Client: What surface does this antibody Fv cover on its target, a transposase from Caldisphaera?

Consultant: It covers a patch where a strand and loop near the start of the chain meet a short helical stretch and further strand and loop segments. The structures and outcomes we discuss all come from a model, so they are plausible predictions that no measurement has checked.

Client: Here is the target, which may be one domain of the protein: MEKVSEILNSNLEWSDVERFLYYRPYHYHVLIKKTNIGHPKESGYKRSYGEYNGEKYDWRKTLIDGSCAHVREYDTYYIVHRDRVNPDDNLIKHIALDSLKSLPKILPFIIPILLLRYNYKLVKKKRLRRSIK

And here is the starting binder: VH: QVQLQQPGAELVKPGASVRLSCKASGYTFTRYNVYWVRQRPGQGLQSIGGINTRDDKTNFNERFKTKATLTVDKSSSIAYLQLNSLTSEDSAVYYCTRNGLVFIEYYEQYWGQGTLVTVSA VL: DIQMTQTTSSLSASLGDRVTISCRASQDIVVLLNWYQQKPDGTVKLLIYYANRLHSGVSSRFSGSGSGTDYSLTIKNLEQEDIATYFCQQDYSNVWTFGGGTKLEIK

Computed backbone of the complex, before any changes:
């Protein structure tokens, strides 16, 4: 089972979970019970296959900033995290930016790009935190 | 101050129905599920079911699927448990409880004081 | 419904002892397990949530551990006020279920 960073135990909408994850590092995993949240399909998520086995229901949604909310569906709960890139939009870029197994092979080519994007996203997240507060 | 207020006692006849109330105050009612738990004299804790107070979805423990109905009145912040076709086996204390909050505050679960239901022939 | 089994229904111990109460789930509950204390007067209090997290205001003499199907509650330096019945409860499924309880008594 995936390591869980946080358990959300309030009645939430998917927009609340997306805002929570936006404030956290990429790949920060949260668990939320199905008794506390509606189905992701009703909130704009599309059915997708998981990276590791393709047997579980995965749901993905590309967010406004181009990042991806990734939902893995279990029997009574979801585990949710945010990826930099939706693999349904660009698989190679997703592997390059979100997959640690592939990083050593491509890291020298993407580091300058990641540094530029990180600085841009950091400034944008600072402004978003102020408006939410 | 978070409170779940329940009436102290209900006396009912076999075969009748009763509706137990749980009045919530001190928090945003629709943010937390309400769960119902009973305890018969000398017995352990027995879960009845729960309700999502935002969307009214209910889930019941198997034994109570035909015995119990859960509803909420969002405007009054009251959760209701209705029990049908009562028998002496239903004589118990019935508690309402609110699930805890994890990501904003310390986890704090709250319980009502319970309603003693006596089913008397 | 997920069955929660506490095989020890009664446990005798002396003041100052360290006691451990066990709980087994009929399936993996992913550390979504709570521990409760019920005093002889009937008062029910949450002690531990999500296997090992101490509830607000609960003594650090209480601790929880476990994963998968096997969980335990440990009480260090047993005190008179710890005499109670202890229940485990799973929060994994859409409904709660409780263990049968373990009554802690003084020798």
């Amino acid at each position: 089972m995936e390591k869980v960073s946080e358990i959300l135990n309030s009645n939430l909408e998917w927009s609340d979970v997306e805002r929570f994850l936006y404030y956290r590092p990429y790949h920060y995993h949260v668990l939320i019970k199905k008794t506390n949240i509606g189905h992701p399909k009703e909130s704009g998520y599309k059915r997708s296959y998981g990276e590791y086995n393709g047997e579980k229901y995965d749901w993905r949604k590309t967010l406004i900033d181009g990042s991806c909310a990734h939902v893995r569906e279990y029997d009574t709960y979801y585990i949710v995290h945010r990826d930099r890139v939706n693999p349904d939009d660009n698989l190679i870029k997703h592997i390059a930016l979100d997959s640690l197994k592939s990083l050593p092979k491509i890291l020298p080519f993407i580091i300058p790009i990641l540094l530029l994007r990180y600085n841009y996203k950091l400034v944008k997240k600072k402004r978003l935190r102020r408006s939410i507060k | 101050q978070v409170q779940l207020q329940q009436p102290g006692a209900e006396l009912v006849k076999p075969g009748a129905s009763v509706r137990l109330s749980c009045k919530a105050s001190g928090y945003t009612f629709t943010r937390y599920n309400v769960y119902w738990v009973r305890q018969r004299p000398g017995q352990g804790l027995q879960s009845i079911g729960g309700i999502n107070t935002r969307d009214d979805k209910t889930n019941f423990n198997e034994r109570f699927k035909t015995k119990a109905t859960l509803t909420v009145d969002k405007s009054s912040s009251i959760a209701y448990l209705q029990l049908n076709s009562l028998t002496s086996e239903d004589s118990a204390v019935y508690y309402c409880t609110r699930n805890g909050l994890v990501f904003i505050e310390y986890y704090e679960q709250y319980w009502g004081q319970g309603t003693l239901v006596t089913v008397s022939a | 419904d997920i069955q929660m089994t506490q095989t020890t229904s009664s446990l005798s111990a002396s003041l100052g002892d360290r006691v451990t109460i066990s709980c087994r789930a009929s399936q993996d509950i992913v550390v979504l397990l709570n521990w409760y204390q019920q005093k002889p007067d009937g008062t029910v209090k949450l002690l531990i949530y999500y296997a090992n997290r101490l509830h607000s205001g609960v003594s650090s003499r209480f601790s929880g551990s476990g994963s998968g199907t096997d969980y335990s509650l440990t009480i260090k330096n047993l005190e008179q006020e710890d005499i109670a019945t202890y229940f485990c409860q799973q929060d994994y499924s859409n409904v709660w279920t409780f263990g049968g309880g373990t009554k802690l008594e003084i020798k």

Consultant: I use H: and L: for the binder's heavy and light chains, and target residues have no prefix. Numbering is sequential along each chain and follows no antibody scheme.

Client: What consequence does H:N52I+H:N99E have for binding to the target?

Consultant: Predicted binding becomes much weaker. In the starting design, H:N52 in CDR-H2 hydrogen-bonds to N11 and the backbone of T35, while H:N99 in CDR-H3 bonds to both the side chain and backbone of N9. Isoleucine has no polar group to offer, and glutamate adds length and charge. The variant has no reliable placement on the target, and either change could be responsible.

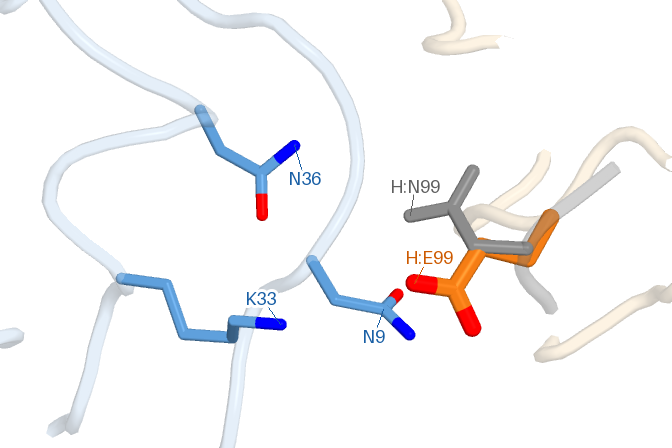
H:N99E is shown near target N9, K33 and N36, with the old side chain gray, the new one orange and target residues blue, as in all the close-ups. Each close-up shows one of several predicted models, with close polar atoms joined by dashes; some don't hold up in repeat predictions, and the text doesn't count them.

Client: Could you help me understand how H:R31Y affects recognition of the target?

Consultant: Recognition is predicted to suffer. H:R31 in CDR-H1 forms a backbone-to-backbone hydrogen bond with N11. Tyrosine could in principle keep that bond, so the contact alone doesn't explain the loss, and the new arrangement is too uncertain to interpret.

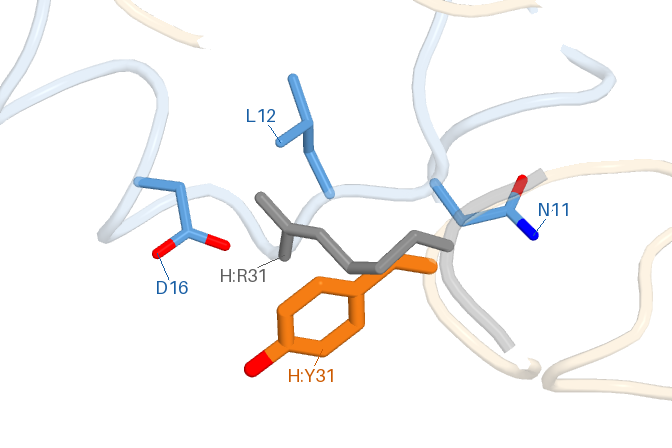
H:R31Y is shown with target N11, L12 and D16.

Client: I'm deciding whether to order H:T30N+H:Y35R. Does it bind better or worse than the current lead?

Consultant: Far worse, by prediction, so the starting design remains the lead. Both positions are in CDR-H1, where the backbone of H:T30 bonds to N11 and H:Y35 only grazes T35. No dependable complex emerges. Replacing an aromatic ring with a charged chain may disturb the loop's support, but I can't separate that from the other change.

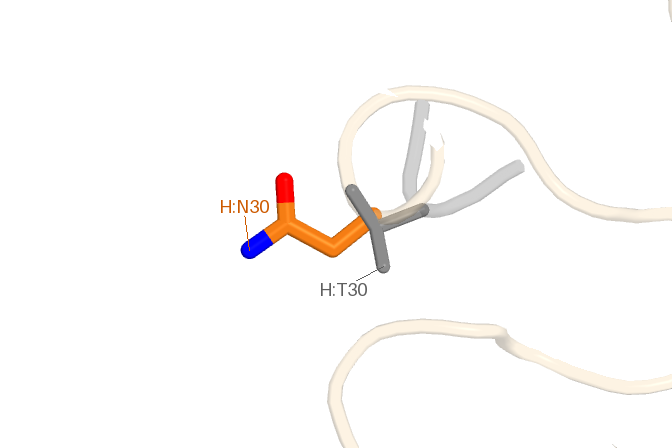
H:T30N is shown, with no target residue close enough to draw.

Client: Is binding gained or reduced with H:T30N+H:R54I?

Consultant: Sharply reduced, in the model. H:R54 in CDR-H2 rests against N11, bonds to the L12 backbone and forms a salt bridge with E13. Isoleucine can supply neither polar interaction, although the variant's own contacts are unresolved. H:T30N appears in both this pair and the previous one, so it is also a suspect.

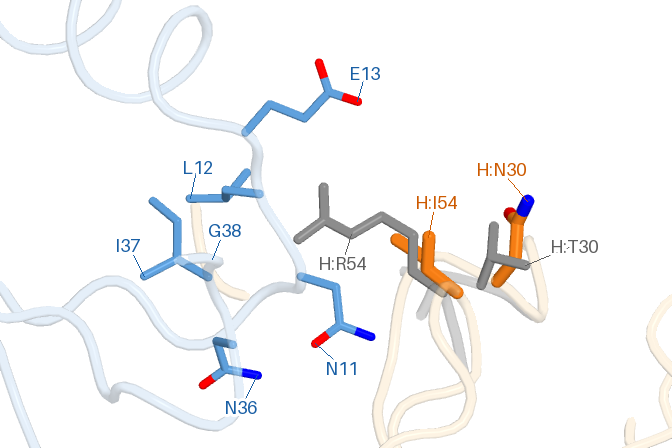
H:R54I and H:T30N are laid onto the earlier design's pose, with target N11, L12, E13, N36, I37 and G38.

Client: Is this binder improved by H:N33D?

Consultant: It appears not; predicted binding worsens greatly, and the binder's position becomes uncertain. H:N33 in CDR-H1 bonds to N11 and the T35 backbone. Aspartate has almost the same shape, but replaces the amide's hydrogen-bond donor with a negatively charged oxygen. Since this is a single change, I infer that the site needs the donor, tolerates the charge poorly, or both.

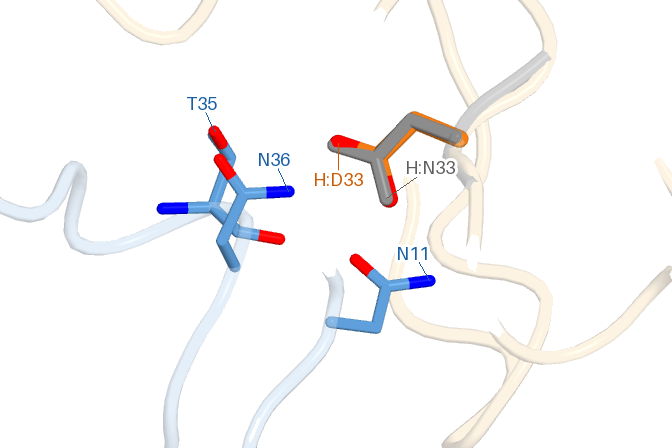
H:N33D is laid onto the earlier design's pose beside target N11, T35 and N36.

Client: Does L:V30L+L:S93L leave binding unchanged?

Consultant: No, computed binding goes down a long way. L:V30 in CDR-L1 sits against M1 and Y77, and the backbone of L:S93 in CDR-L3 bonds to K33. Both leucines add bulk, which might crowd the interface or shift the loops. Without a trustworthy structure of the variant, that remains a guess.

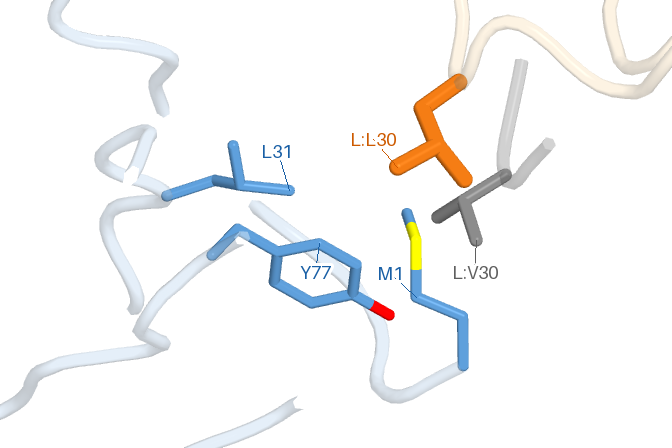
L:V30L is shown with target M1, L31 and Y77.

Client: What consequence does H:Y32Q+H:R54W have for binding?

Consultant: Binding is expected to become weaker. H:Y32 in CDR-H1 only brushes S10 and N11, whereas H:R54 has its bonds to L12 and E13. Tryptophan is bulky and cannot form that salt bridge, which offers one explanation. However, the model doesn't settle on an arrangement, and the pair doesn't reveal what each change does.

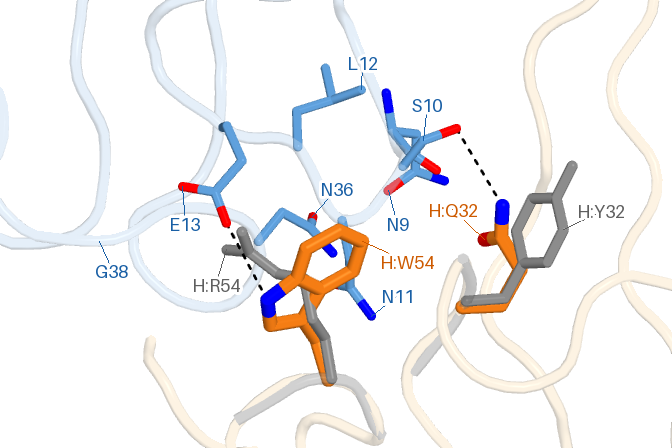
H:R54W and H:Y32Q are shown with target N9, S10, N11, L12, E13, N36 and G38.

Client: How does H:G100D+H:F103M affect recognition?

Consultant: Predicted recognition suffers badly. In CDR-H3, the H:G100 backbone bonds to N9, and H:F103 lies against the hydrophobic L8, L12 and F20. Aspartate restricts a backbone that glycine leaves flexible, while methionine gives up the flat ring. Either might matter, but the new contacts can't be read with confidence.

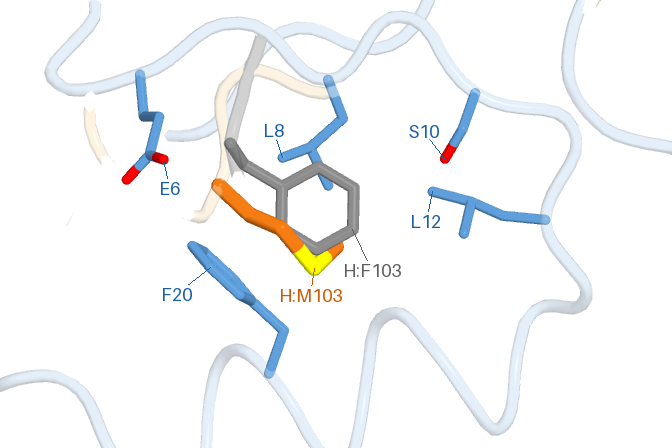
H:F103M is shown with target E6, L8, S10, L12 and F20.

Client: If I order H:Y107K+L:S93T, should I expect better or worse binding than the current lead?

Consultant: Much worse; predicted binding drops and no clear docking remains. H:Y107 in CDR-H3 makes only glancing contact with N9, and L:S93 bonds to K33 through its backbone. Those contacts don't explain so large a loss. Lysine's charge or threonine's branching might upset the loops. Both variants that replace L:S93 fare badly, though neither isolates it.

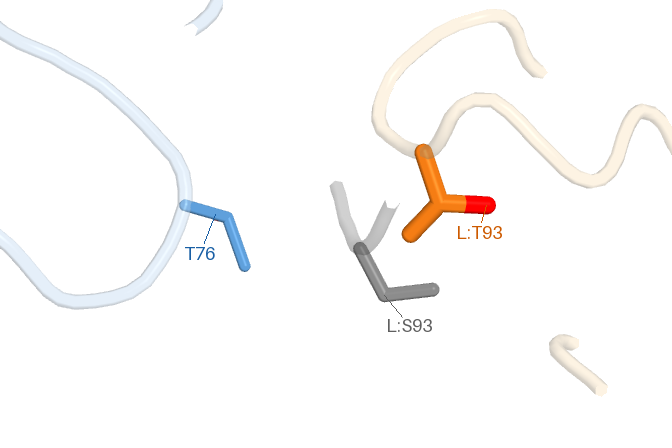
L:S93T is shown beside target T76.

Client: Is binding gained or reduced with L:Y92R?

Consultant: Gained, according to the prediction, and this variant becomes the current lead. L:Y92 in CDR-L3 bonds to T76 through its backbone and leans on Y77. Arginine keeps both contacts and adds a salt bridge with D75. Its long chain can pack while its charged tip reaches the acid, which probably explains the gain.

Elsewhere, H:R54 gains a bond to the N11 backbone and L:L32 gains contact with L31. The improvement comes despite H:N99 losing a bond to N9 and H:F103 leaving L12 and F20.

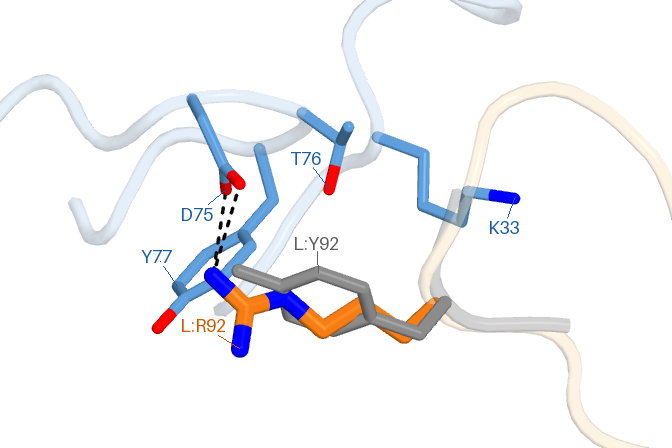
L:Y92R is shown with target K33, D75, T76 and Y77.

Client: Is that lead improved by H:R31T+H:T53N?

Consultant: It appears not; modelled binding worsens. Threonine at H:31 preserves the backbone bond with N11, and asparagine at H:53 in CDR-H2 skims N11 just as threonine does. The visible loss is next door, where H:R54 stops resting on L12. That may contribute, but the contacts explain little and don't single out either change.

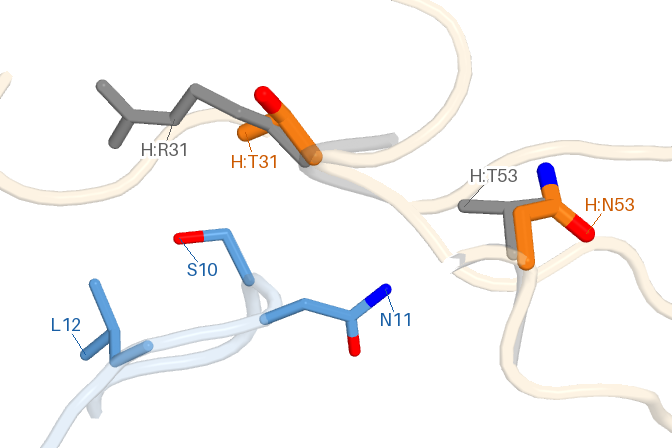
H:R31T and H:T53N are shown with target S10, N11 and L12.

Client: Does H:Y32Q on its own leave binding unchanged?

Consultant: No, predicted binding goes up, and the change joins L:Y92R in the current lead. Tyrosine here lies against S10, whereas glutamine hydrogen-bonds to it. A flexible amide seems to suit that small polar residue better, even though H:R54 loses its bond to the N11 backbone. This points toward H:R54W as the trouble in the earlier pair, although that pair is built on a different lead.

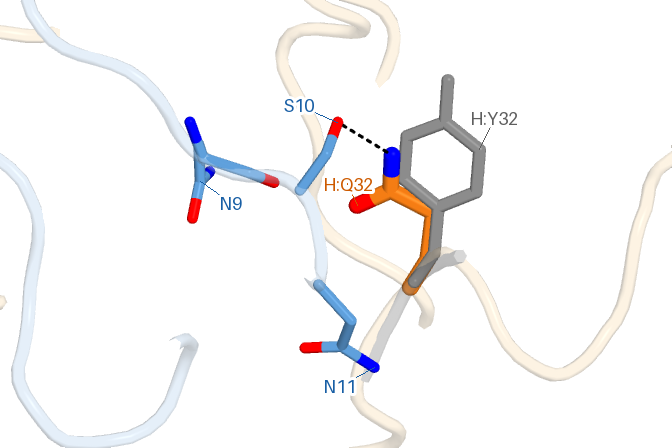
H:Y32Q is shown with target N9, S10 and N11.

Client: What consequence does H:N99Q have for binding?

Consultant: Essentially none is predicted, so the lead stays. H:N99 is by now only in slight contact with N9. The longer glutamine settles against that residue, and the H:V102 backbone gains a bond to S10, but these extra contacts bring no clear benefit.

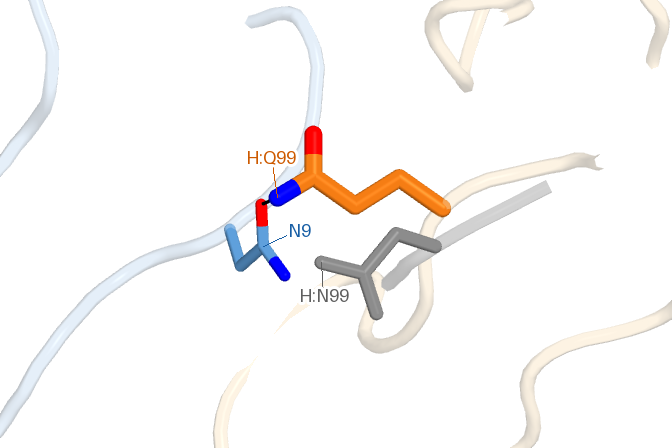
H:N99Q is shown beside target N9.

Client: Could you help me understand the effect of H:Q32N on recognition?

Consultant: Predicted recognition looks essentially the same, and the lead keeps glutamine. The shorter asparagine loses the S10 bond and merely grazes N9 and N11. That bond therefore seems unlikely to be the whole reason glutamine outperforms tyrosine. Having a smaller polar side chain in place of the ring may matter more.

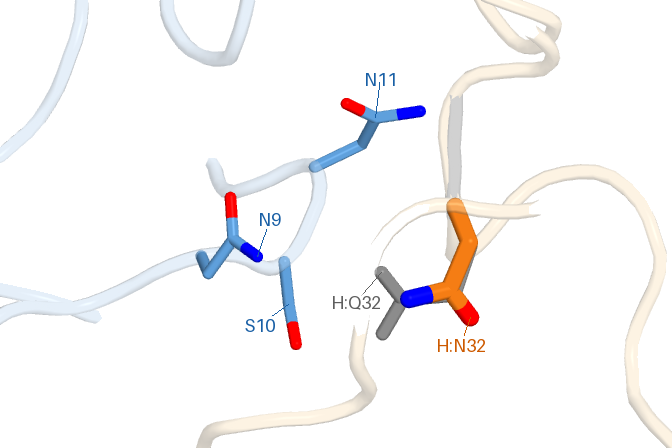
H:Q32N is shown with target N9, S10 and N11.

Client: I'm considering ordering L:N94M. Does it bind better or worse than the current lead?

Consultant: Far worse, in the prediction. L:N94 in CDR-L3 nestles against T35, and with methionine the binder has no convincing placement. A longer, nonpolar side chain may fit poorly against this polar helical stretch, or asparagine may help shape the loop.

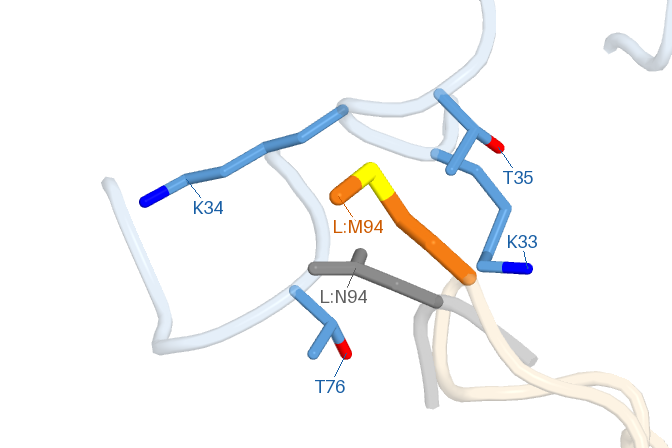
L:N94M is laid onto the earlier design's pose, with target K33, K34, T35 and T76.

Client: Is binding gained or reduced with H:N52S+H:L101G?

Consultant: The model says gained, and both changes enter the current lead. Serine at H:52 gives up asparagine's bonds to N11 and T35, staying only loosely in touch. In CDR-H3, H:L101 makes marginal contact with I7, N9 and S10, whereas glycine bonds to N9 through its backbone. Meanwhile, H:R54 trades its E13 salt bridge for packing against I37 and a bond to that residue's backbone.

Smaller side chains may let the loops sit differently, though neither change can take the credit alone. The H:N52 bonds and the E13 bridge appear dispensable in this setting.

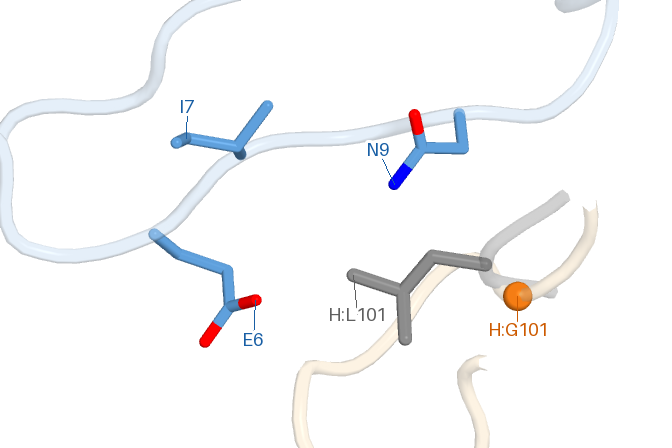
H:L101G is shown with target E6, I7 and N9.

Client: Is this new lead improved by H:N99Q?

Consultant: It appears not; predicted binding is about the same, so asparagine stays. H:N99 now has no consistent target contact, and glutamine only just reaches N9. H:E105 also comes close to the similarly charged E6, with no clear net cost. Either amide seems acceptable at H:99.

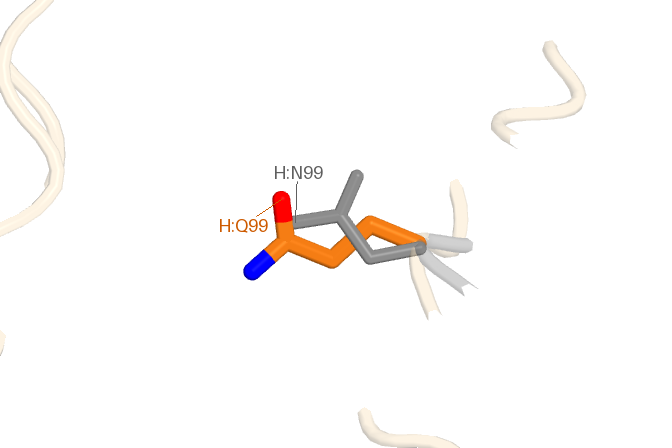
H:N99Q is shown, with no target residue near enough to draw.

Client: Which design comes out best overall?

Consultant: The one carrying H:Y32Q+H:N52S+H:L101G+L:Y92R. It is predicted to bind far better than the starting design, with moderate confidence in its interface.

Its sequence is: VH: QVQLQQPGAELVKPGASVRLSCKASGYTFTRQNVYWVRQRPGQGLQSIGGISTRDDKTNFNERFKTKATLTVDKSSSIAYLQLNSLTSEDSAVYYCTRNGGVFIEYYEQYWGQGTLVTVSA VL: DIQMTQTTSSLSASLGDRVTISCRASQDIVVLLNWYQQKPDGTVKLLIYYANRLHSGVSSRFSGSGSGTDYSLTIKNLEQEDIATYFCQQDRSNVWTFGGGTKLEIK

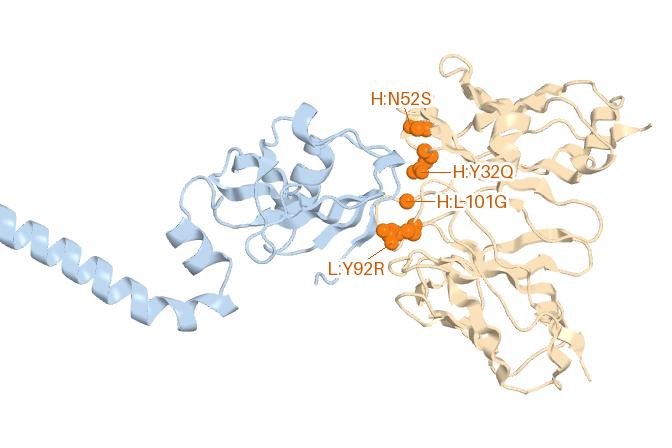
The whole final complex is shown with the target pale blue, the binder pale orange and the side chains that differ from the start as orange spheres.

Client: So what does this target want from a binder?

Consultant: Along N9, S10 and N11, the predictions favor neutral polar groups and close backbone contact. That means asparagine at H:33, bridging N11 and T35, and an amide at H:32. H:T53 and the backbones of H:T30 and H:R31 also bond to N11. Small residues at H:52 and H:101 are favored as a pair, with H:R54 reaching I37.

On the light chain, they favor arginine at L:92, pairing with D75 while lying against Y77, and a compact asparagine at L:94 against T35. The final model also pairs L:D91 with K33 and L:R53 with E6, and places L:L32 and L:Y50 against I7, although no variant tests those residues.

The clearest things to avoid are aspartate at H:33, methionine at L:94 and tyrosine at H:31. Replacing H:T30, H:R54 or L:S93 also looks risky, but that evidence comes only from paired changes.